User: A small helical binder has to hold on to a surface of strands and loops, where greasy side chains mix with charges and exposed backbone. What chemistry suits that? The target is a gliding motility-associated C-terminal domain-containing protein from Chitinophagaceae, possibly just one domain of it.

Target sequence: MIRVIGITLVLLASLVYKSSAQEAKMNANQTQVKQRNIMIPNAFTPNGDGVNDVFKLINVSGEQLLELKIFNRWGTIVYSSTDAGEGWDGRYKNAEQPVGVYGYGIRIKYNDGVIETYRGTITLIR

Starting two-helix binder: MSRRRRRLRAYREFMDGLYRDFERPMREYRRRYGDGGDPEDLEEYIREYHEKANENFDEFMEVFFD

Structure prediction before any mutation:
Amino acid sequence: MIRVIGITLVLLASLVYKSSAQEAKMNANQTQVKQRNIMIPNAFTPNGDGVNDVFKLINVSGEQLLELKIFNRWGTIVYSSTDAGEGWDGRYKNAEQPVGVYGYGIRIKYNDGVIETYRGTITLIR
Amino acid sequence: MSRRRRRLRAYREFMDGLYRDFERPMREYRRRYGDGGDPEDLEEYIREYHEKANENFDEFMEVFFD
């Protein structure tokens, strides 16, 4: 009776410890990913169907958007924002911008105070 | 020629190249699958193409933002 109970408690404690250690290890990895968890889309479809109708940052959680600029193929700024809650709807001066590839420049201040600059392209599809 | 004008010219040449290399596959994809294609498949195709194109884009764009 006592030996069986003791073995059971040790096995249960080992399972809890393994689960807690595995969870802590996973949480440590997820914490690092969560600190740099912002995603920048490569494409959007501003066609009014309610899906991907704006280009915006994904998974913003306390990070500061210092600068977001969108450039057309000729280098004209067609969108500029410091509000991560906003997004570009593919219009400039009340005109729909053509289907194609656009450049972006983005500066983000992360929760640890580090500032990162991201540059790349997005595709506007209709 | 100023640094800004050189940067803009280089940007435009890079973007013209991207348009040429990207625009044709896009039209072929849409011609083959029309508007009935799965939007997620098209976005995945575009994402893979952008990843390849962007391998050099970051270095290029540093001239504009630094």

Advisor: Burying hydrophobic surface generally helps, provided that polar groups buried with it find partners. Every structure and binding effect here is computed, and none is measured. Each design makes swaps in the current lead, initially the starting binder, and is compared with it.

User: What happens with methionine 15 to proline in helix 1, plus phenylalanine 65 to valine in helix 2?

Advisor: The starting binder has no reliable placement on the target, so neither old residue has known partners. The pair is predicted to impair binding, and the placement stays uncertain. Proline can disrupt a helix, but the two effects can't be separated.

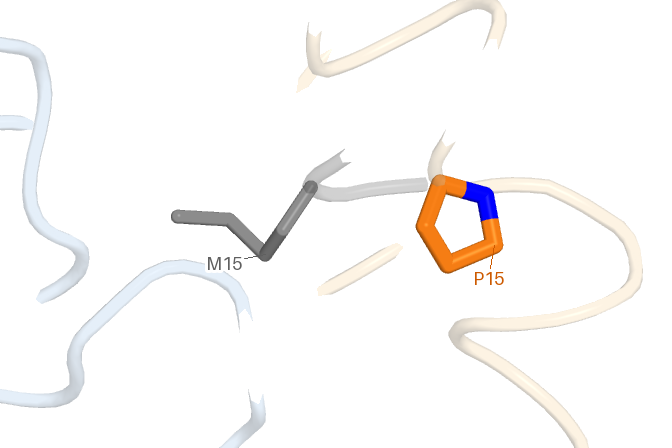
Methionine 15 to proline, with the old side chain gray and the new one orange; target residues would be blue, but none is near enough to draw. Here and below, any dashes link polar atoms that lie close in one sampled model; some don't hold up in repeat predictions, and the text doesn't count them.

User: And methionine 15 to arginine with isoleucine 46 to phenylalanine, in helix 2?

Advisor: Again the old contacts are unknown. Computed binding goes down. The binder still finds no dependable position, so neither the added charge nor the added ring can be singled out.

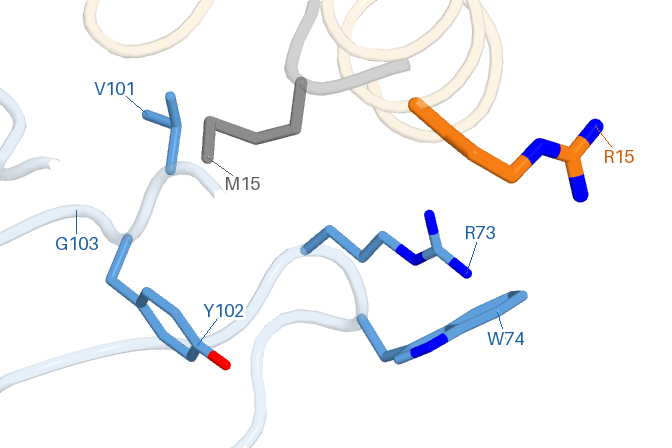
Methionine 15 to arginine, with the target's Arg73, Trp74 and Val101.

User: What about tyrosine 11 to threonine in helix 1, with glutamate 62 to arginine in helix 2?

Advisor: Neither has an established partner. This design scores below the starting binder. It removes a ring and reverses a charge, but yields no trustworthy contacts to explain the drop.

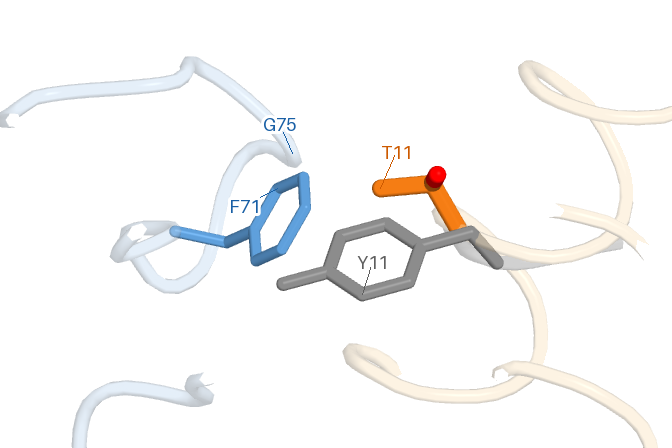
Tyrosine 11 to threonine, with the target's Phe71 and Gly75.

User: How does glutamate 62 to isoleucine fare?

Advisor: With the glutamate's contacts undefined, computed binding stays about level. The isoleucine just grazes the target's Arg119, apparently too little to matter. The swap isn't kept.

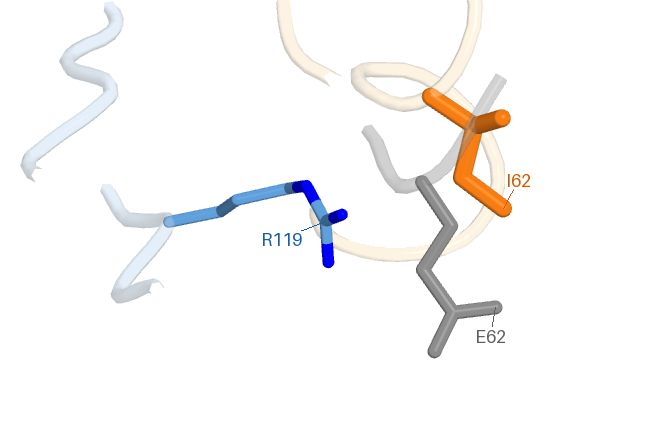
Glutamate 62 to isoleucine, with the target's Arg119.

User: What does tyrosine 19 to aspartate do, in helix 1?

Advisor: The tyrosine can't be placed against the target either. The design is predicted to bind worse, and its position remains unresolved. Aspartate generally favors helices poorly, which might contribute.

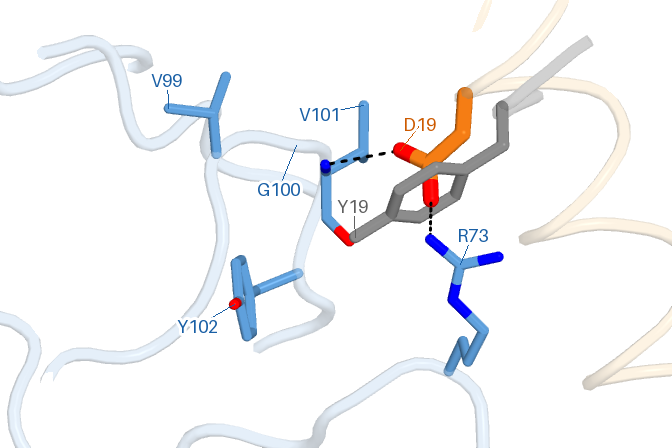
Tyrosine 19 to aspartate, with the target's Arg73, Val99 and Val101.

User: And arginine 12 to tyrosine, on the same helix?

Advisor: The arginine has no assignable contacts. Trading its charge for a ring is predicted to impair binding, and there is no credible arrangement from which to read a cause.

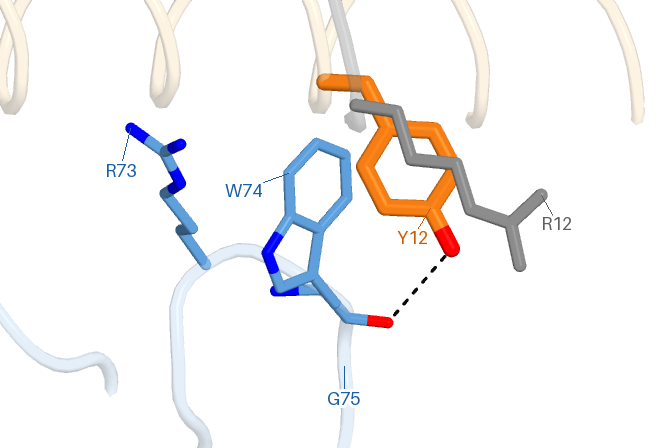
Arginine 12 to tyrosine, with the target's Arg73, Trp74 and Gly75.

User: What about tyrosine 11 to threonine by itself?

Advisor: The tyrosine's partners are still unknown. Computed binding goes down, so this swap is unfavorable even without the change at position 62. The placement is too uncertain to say why, and the starting binder remains the current lead.

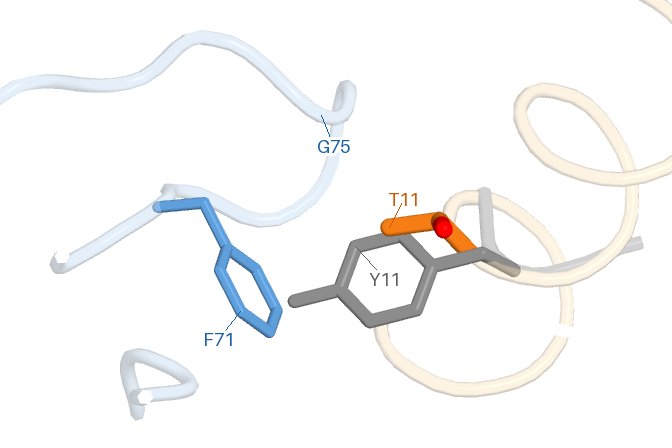
Tyrosine 11 to threonine alone, with the target's Phe71 and Gly75.

User: How about tyrosine 19 to glutamine with phenylalanine 65 to aspartate?

Advisor: Neither ring has a defined contact. This design is predicted to bind far better and becomes the current lead. The binder now has a defined position. Its Gln19 lies against the target's Arg73 and hydrogen-bonds to the backbone of Val99 and Val101, while its Asp65 forms a salt bridge with Arg119.

These polar anchors, one on each helix, plausibly fix the orientation. Glutamine reaches farther than the aspartate tried at 19, and can donate hydrogen bonds as well as accept them. Still, neither swap appears alone, so the credit belongs to the pair.

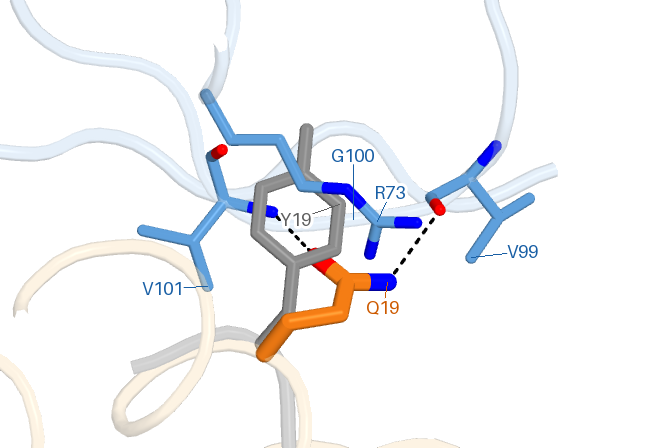
Tyrosine 19 to glutamine, with the target's Arg73, Val99, Gly100 and Val101.

User: What happens with tyrosine 49 to phenylalanine, in helix 2?

Advisor: The tyrosine makes no consistent target contact. The design scores about level with the current lead and isn't kept. The new ring meets the target's Val101, and the binder's Phe22 and Ile46 pick up Ile125. However, the binder's Asp16 loses its salt bridge to Arg73, and its Met26 leaves Thr123 and Ile125. Gains and losses may cancel.

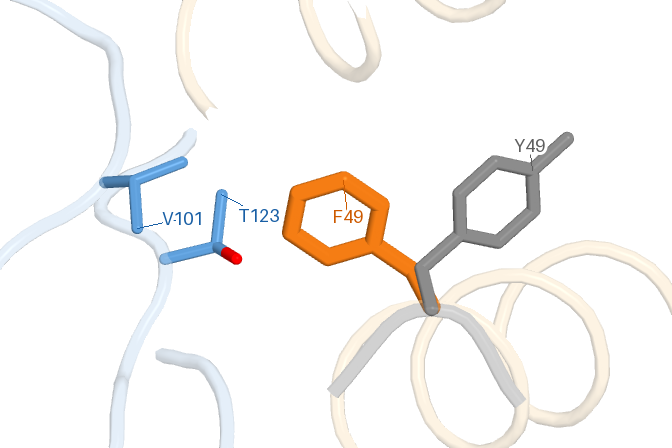
Tyrosine 49 to phenylalanine, with the target's Val101 and Thr123.

User: And glutamate 43 to methionine with histidine 50 to threonine, both in helix 2?

Advisor: The glutamate touches the target's Asn42 and makes a backbone hydrogen bond with it. The histidine nestles against Asn42, Thr121, Ile122 and Thr123, hydrogen-bonding to both threonines and to the backbone of Asn42 and Thr121. The pair is predicted to impair binding.

The methionine finds the target's Ala43, Thr45 and Ile125, but the short threonine only skims the histidine's old site. Losing those hydrogen bonds is a likely cost, though both swaps and several shifts elsewhere could contribute.

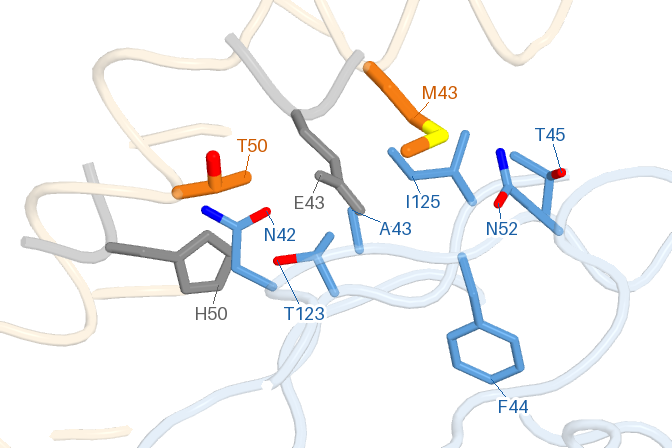
Histidine 50 to threonine and glutamate 43 to methionine, with the target's Asn42, Ala43, Thr45, Thr123 and Ile125.

User: What about asparagine 54 to serine, one turn along?

Advisor: The asparagine rests against the target's Gly120 and hydrogen-bonds to both the backbone and side chain of Thr121. Computed binding goes down sharply. Serine holds no lasting contact, and the binder's Glu43 and Ile46 lose interactions with the target's Asn42. Serine is probably too short to bond to this strand as the amide does.

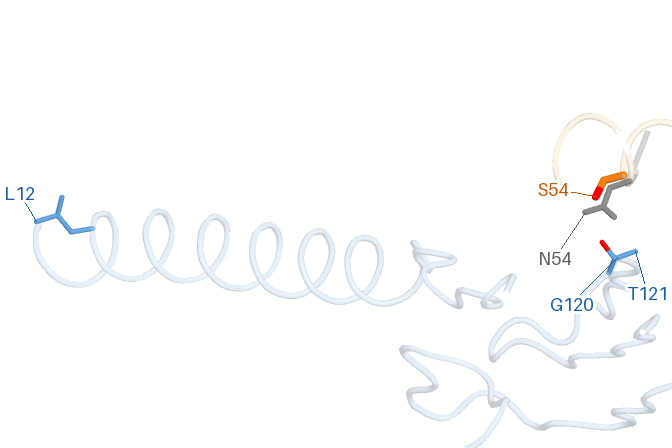
Asparagine 54 to serine, with the target's Gly120 and Thr121.

User: How does phenylalanine 22 to leucine do, in helix 1?

Advisor: The ring sits against the target's Val101. The swap is predicted to improve binding and is carried forward. Leucine only brushes Val101 and Thr123, and the binder's Leu42 loses the target's Ile125, so contacts don't explain the gain. A smaller side chain may let the helices settle more comfortably.

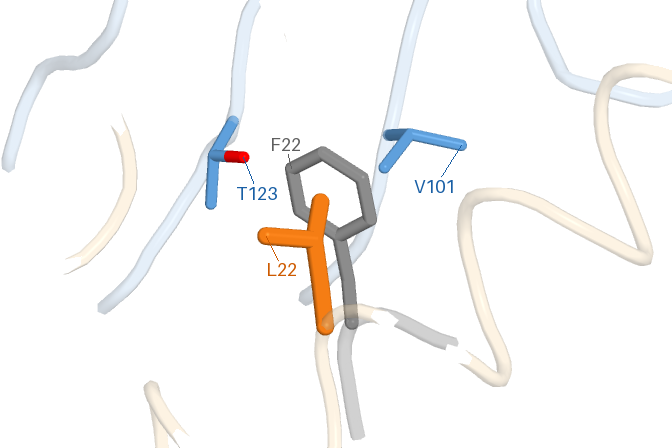
Phenylalanine 22 to leucine, with the target's Val101 and Thr123.

User: And asparagine 54 to serine in this new lead?

Advisor: The asparagine has the same hold on the target's Gly120 and Thr121. The design is predicted to bind worse, though by less than before. Serine again fails to engage, and the binder's Asp58 loses Arg119 while its Leu42 regains Ile125. A drop in both backgrounds suggests that the amide's hydrogen bonds matter.

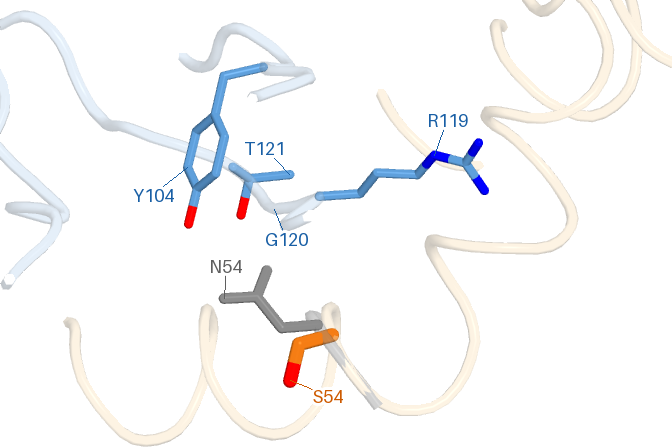
Asparagine 54 to serine, with the target's Arg119, Gly120 and Thr121.

User: What does leucine 42 to arginine do, in helix 2?

Advisor: The leucine contacts the target's Ala43. This design scores below the current lead. Arginine lies against Ile125 instead, while the binder's Arg30 loses that residue and its Pro39 loses Asn52. A long, charged side chain probably suits this hydrophobic patch poorly and may displace its neighbors.

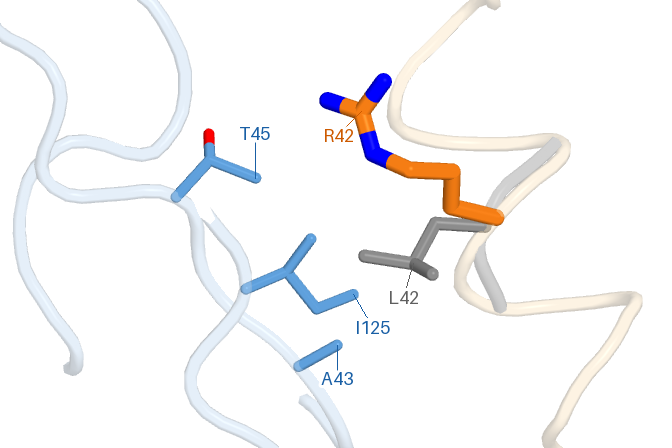
Leucine 42 to arginine, with the target's Ala43, Thr45 and Ile125.

User: What about isoleucine 46 to leucine?

Advisor: The isoleucine leans on the target's Asn42. Computed binding is essentially unchanged, and the swap isn't kept. Leucine meets Thr123 instead, so one modest contact seems to replace another.

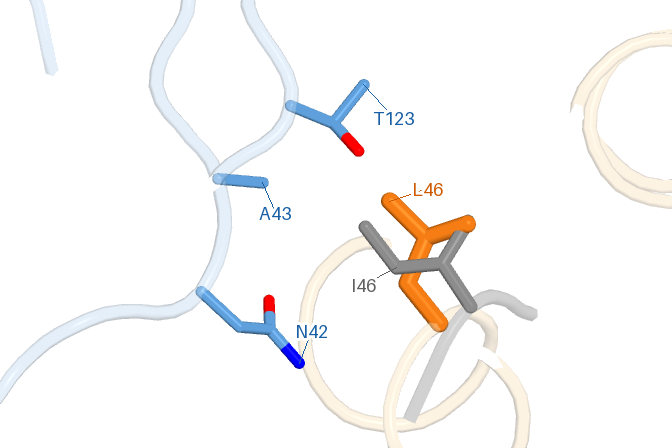
Isoleucine 46 to leucine, with the target's Asn42, Ala43 and Thr123.

User: And histidine 50 to tryptophan?

Advisor: The histidine still has its hydrogen bonds to the target's Asn42, Thr121 and Thr123, and touches Ile122. The design is predicted to bind far worse. Tryptophan keeps contact with Asn42 and a bond to the Thr121 backbone, but loses the rest. Together with the threonine design, this suggests that the site needs histidine's particular size and its ability to both donate and accept hydrogen bonds.

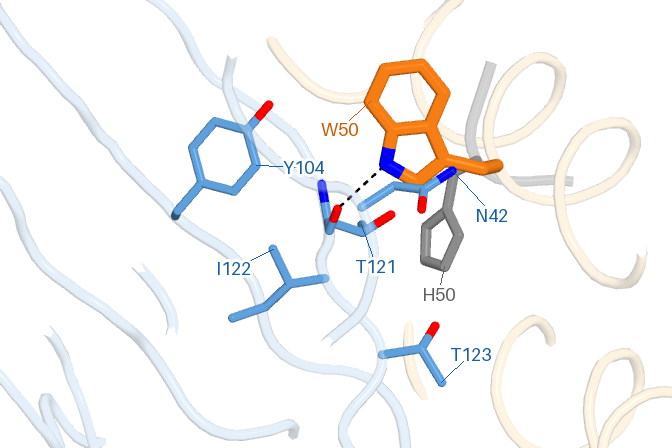
Histidine 50 to tryptophan, with the target's Asn42, Thr121, Ile122 and Thr123.

User: How does proline 39 to alanine fare, near the start of helix 2?

Advisor: The proline touches the target's Val51 and Asn52. Computed binding goes up, and the swap is kept. Alanine retains only Asn52, the binder's Leu42 regains Ile125, and its Glu43 no longer rests against the target's Asn42. These exchanges don't clearly explain the gain, but a less constrained backbone may seat the helix better.

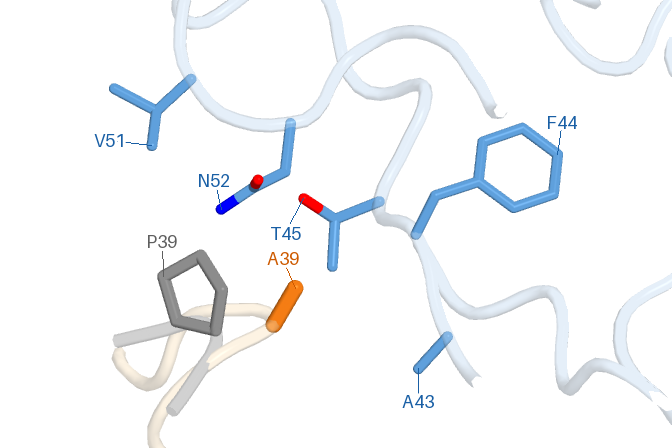
Proline 39 to alanine, with the target's Val51 and Asn52.

User: Which design is best overall?

Advisor: That one, which carries tyrosine 19 to glutamine, phenylalanine 65 to aspartate, phenylalanine 22 to leucine and proline 39 to alanine. It is predicted to bind far better than the starting binder, with a confidently modelled interface.

Final sequence: MSRRRRRLRAYREFMDGLQRDLERPMREYRRRYGDGGDAEDLEEYIREYHEKANENFDEFMEVFDD

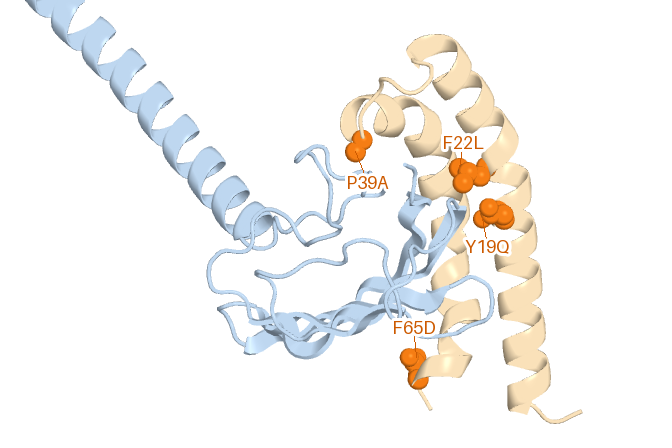
The final complex, with the target pale blue, the binder pale orange and the side chains that differ from the start as orange spheres.

User: So what does this target want from a binder?

Advisor: The predictions favor polar side chains that reach its exposed backbone. The clearest cases are the binder's His50 and Asn54, along the target strand around Thr121. They also favor, as a pair, glutamine at binder position 19, bonding to Val99 and Val101, and aspartate at 65, opposite Arg119. The binder's Asp16 makes a further salt bridge with Arg73.

Hydrophobic contacts surround these anchors in the model. The binder's Tyr11 and Met15 lie against the target's Arg73, its Leu18 meets Val101, and its Met26, Tyr29 and Leu42 cover Ile125. Its Phe57 lies over Gly103 and Gly120, while its Met61 and Phe64 meet Phe71. Most of these are not probed individually.

The predictions prefer leucine to phenylalanine at binder position 22 and alanine to proline at 39, and they tolerate conservative swaps at 46 and 49. They argue against shortening Asn54, replacing His50 with a bulkier ring or probably a shorter side chain, and putting arginine at 42.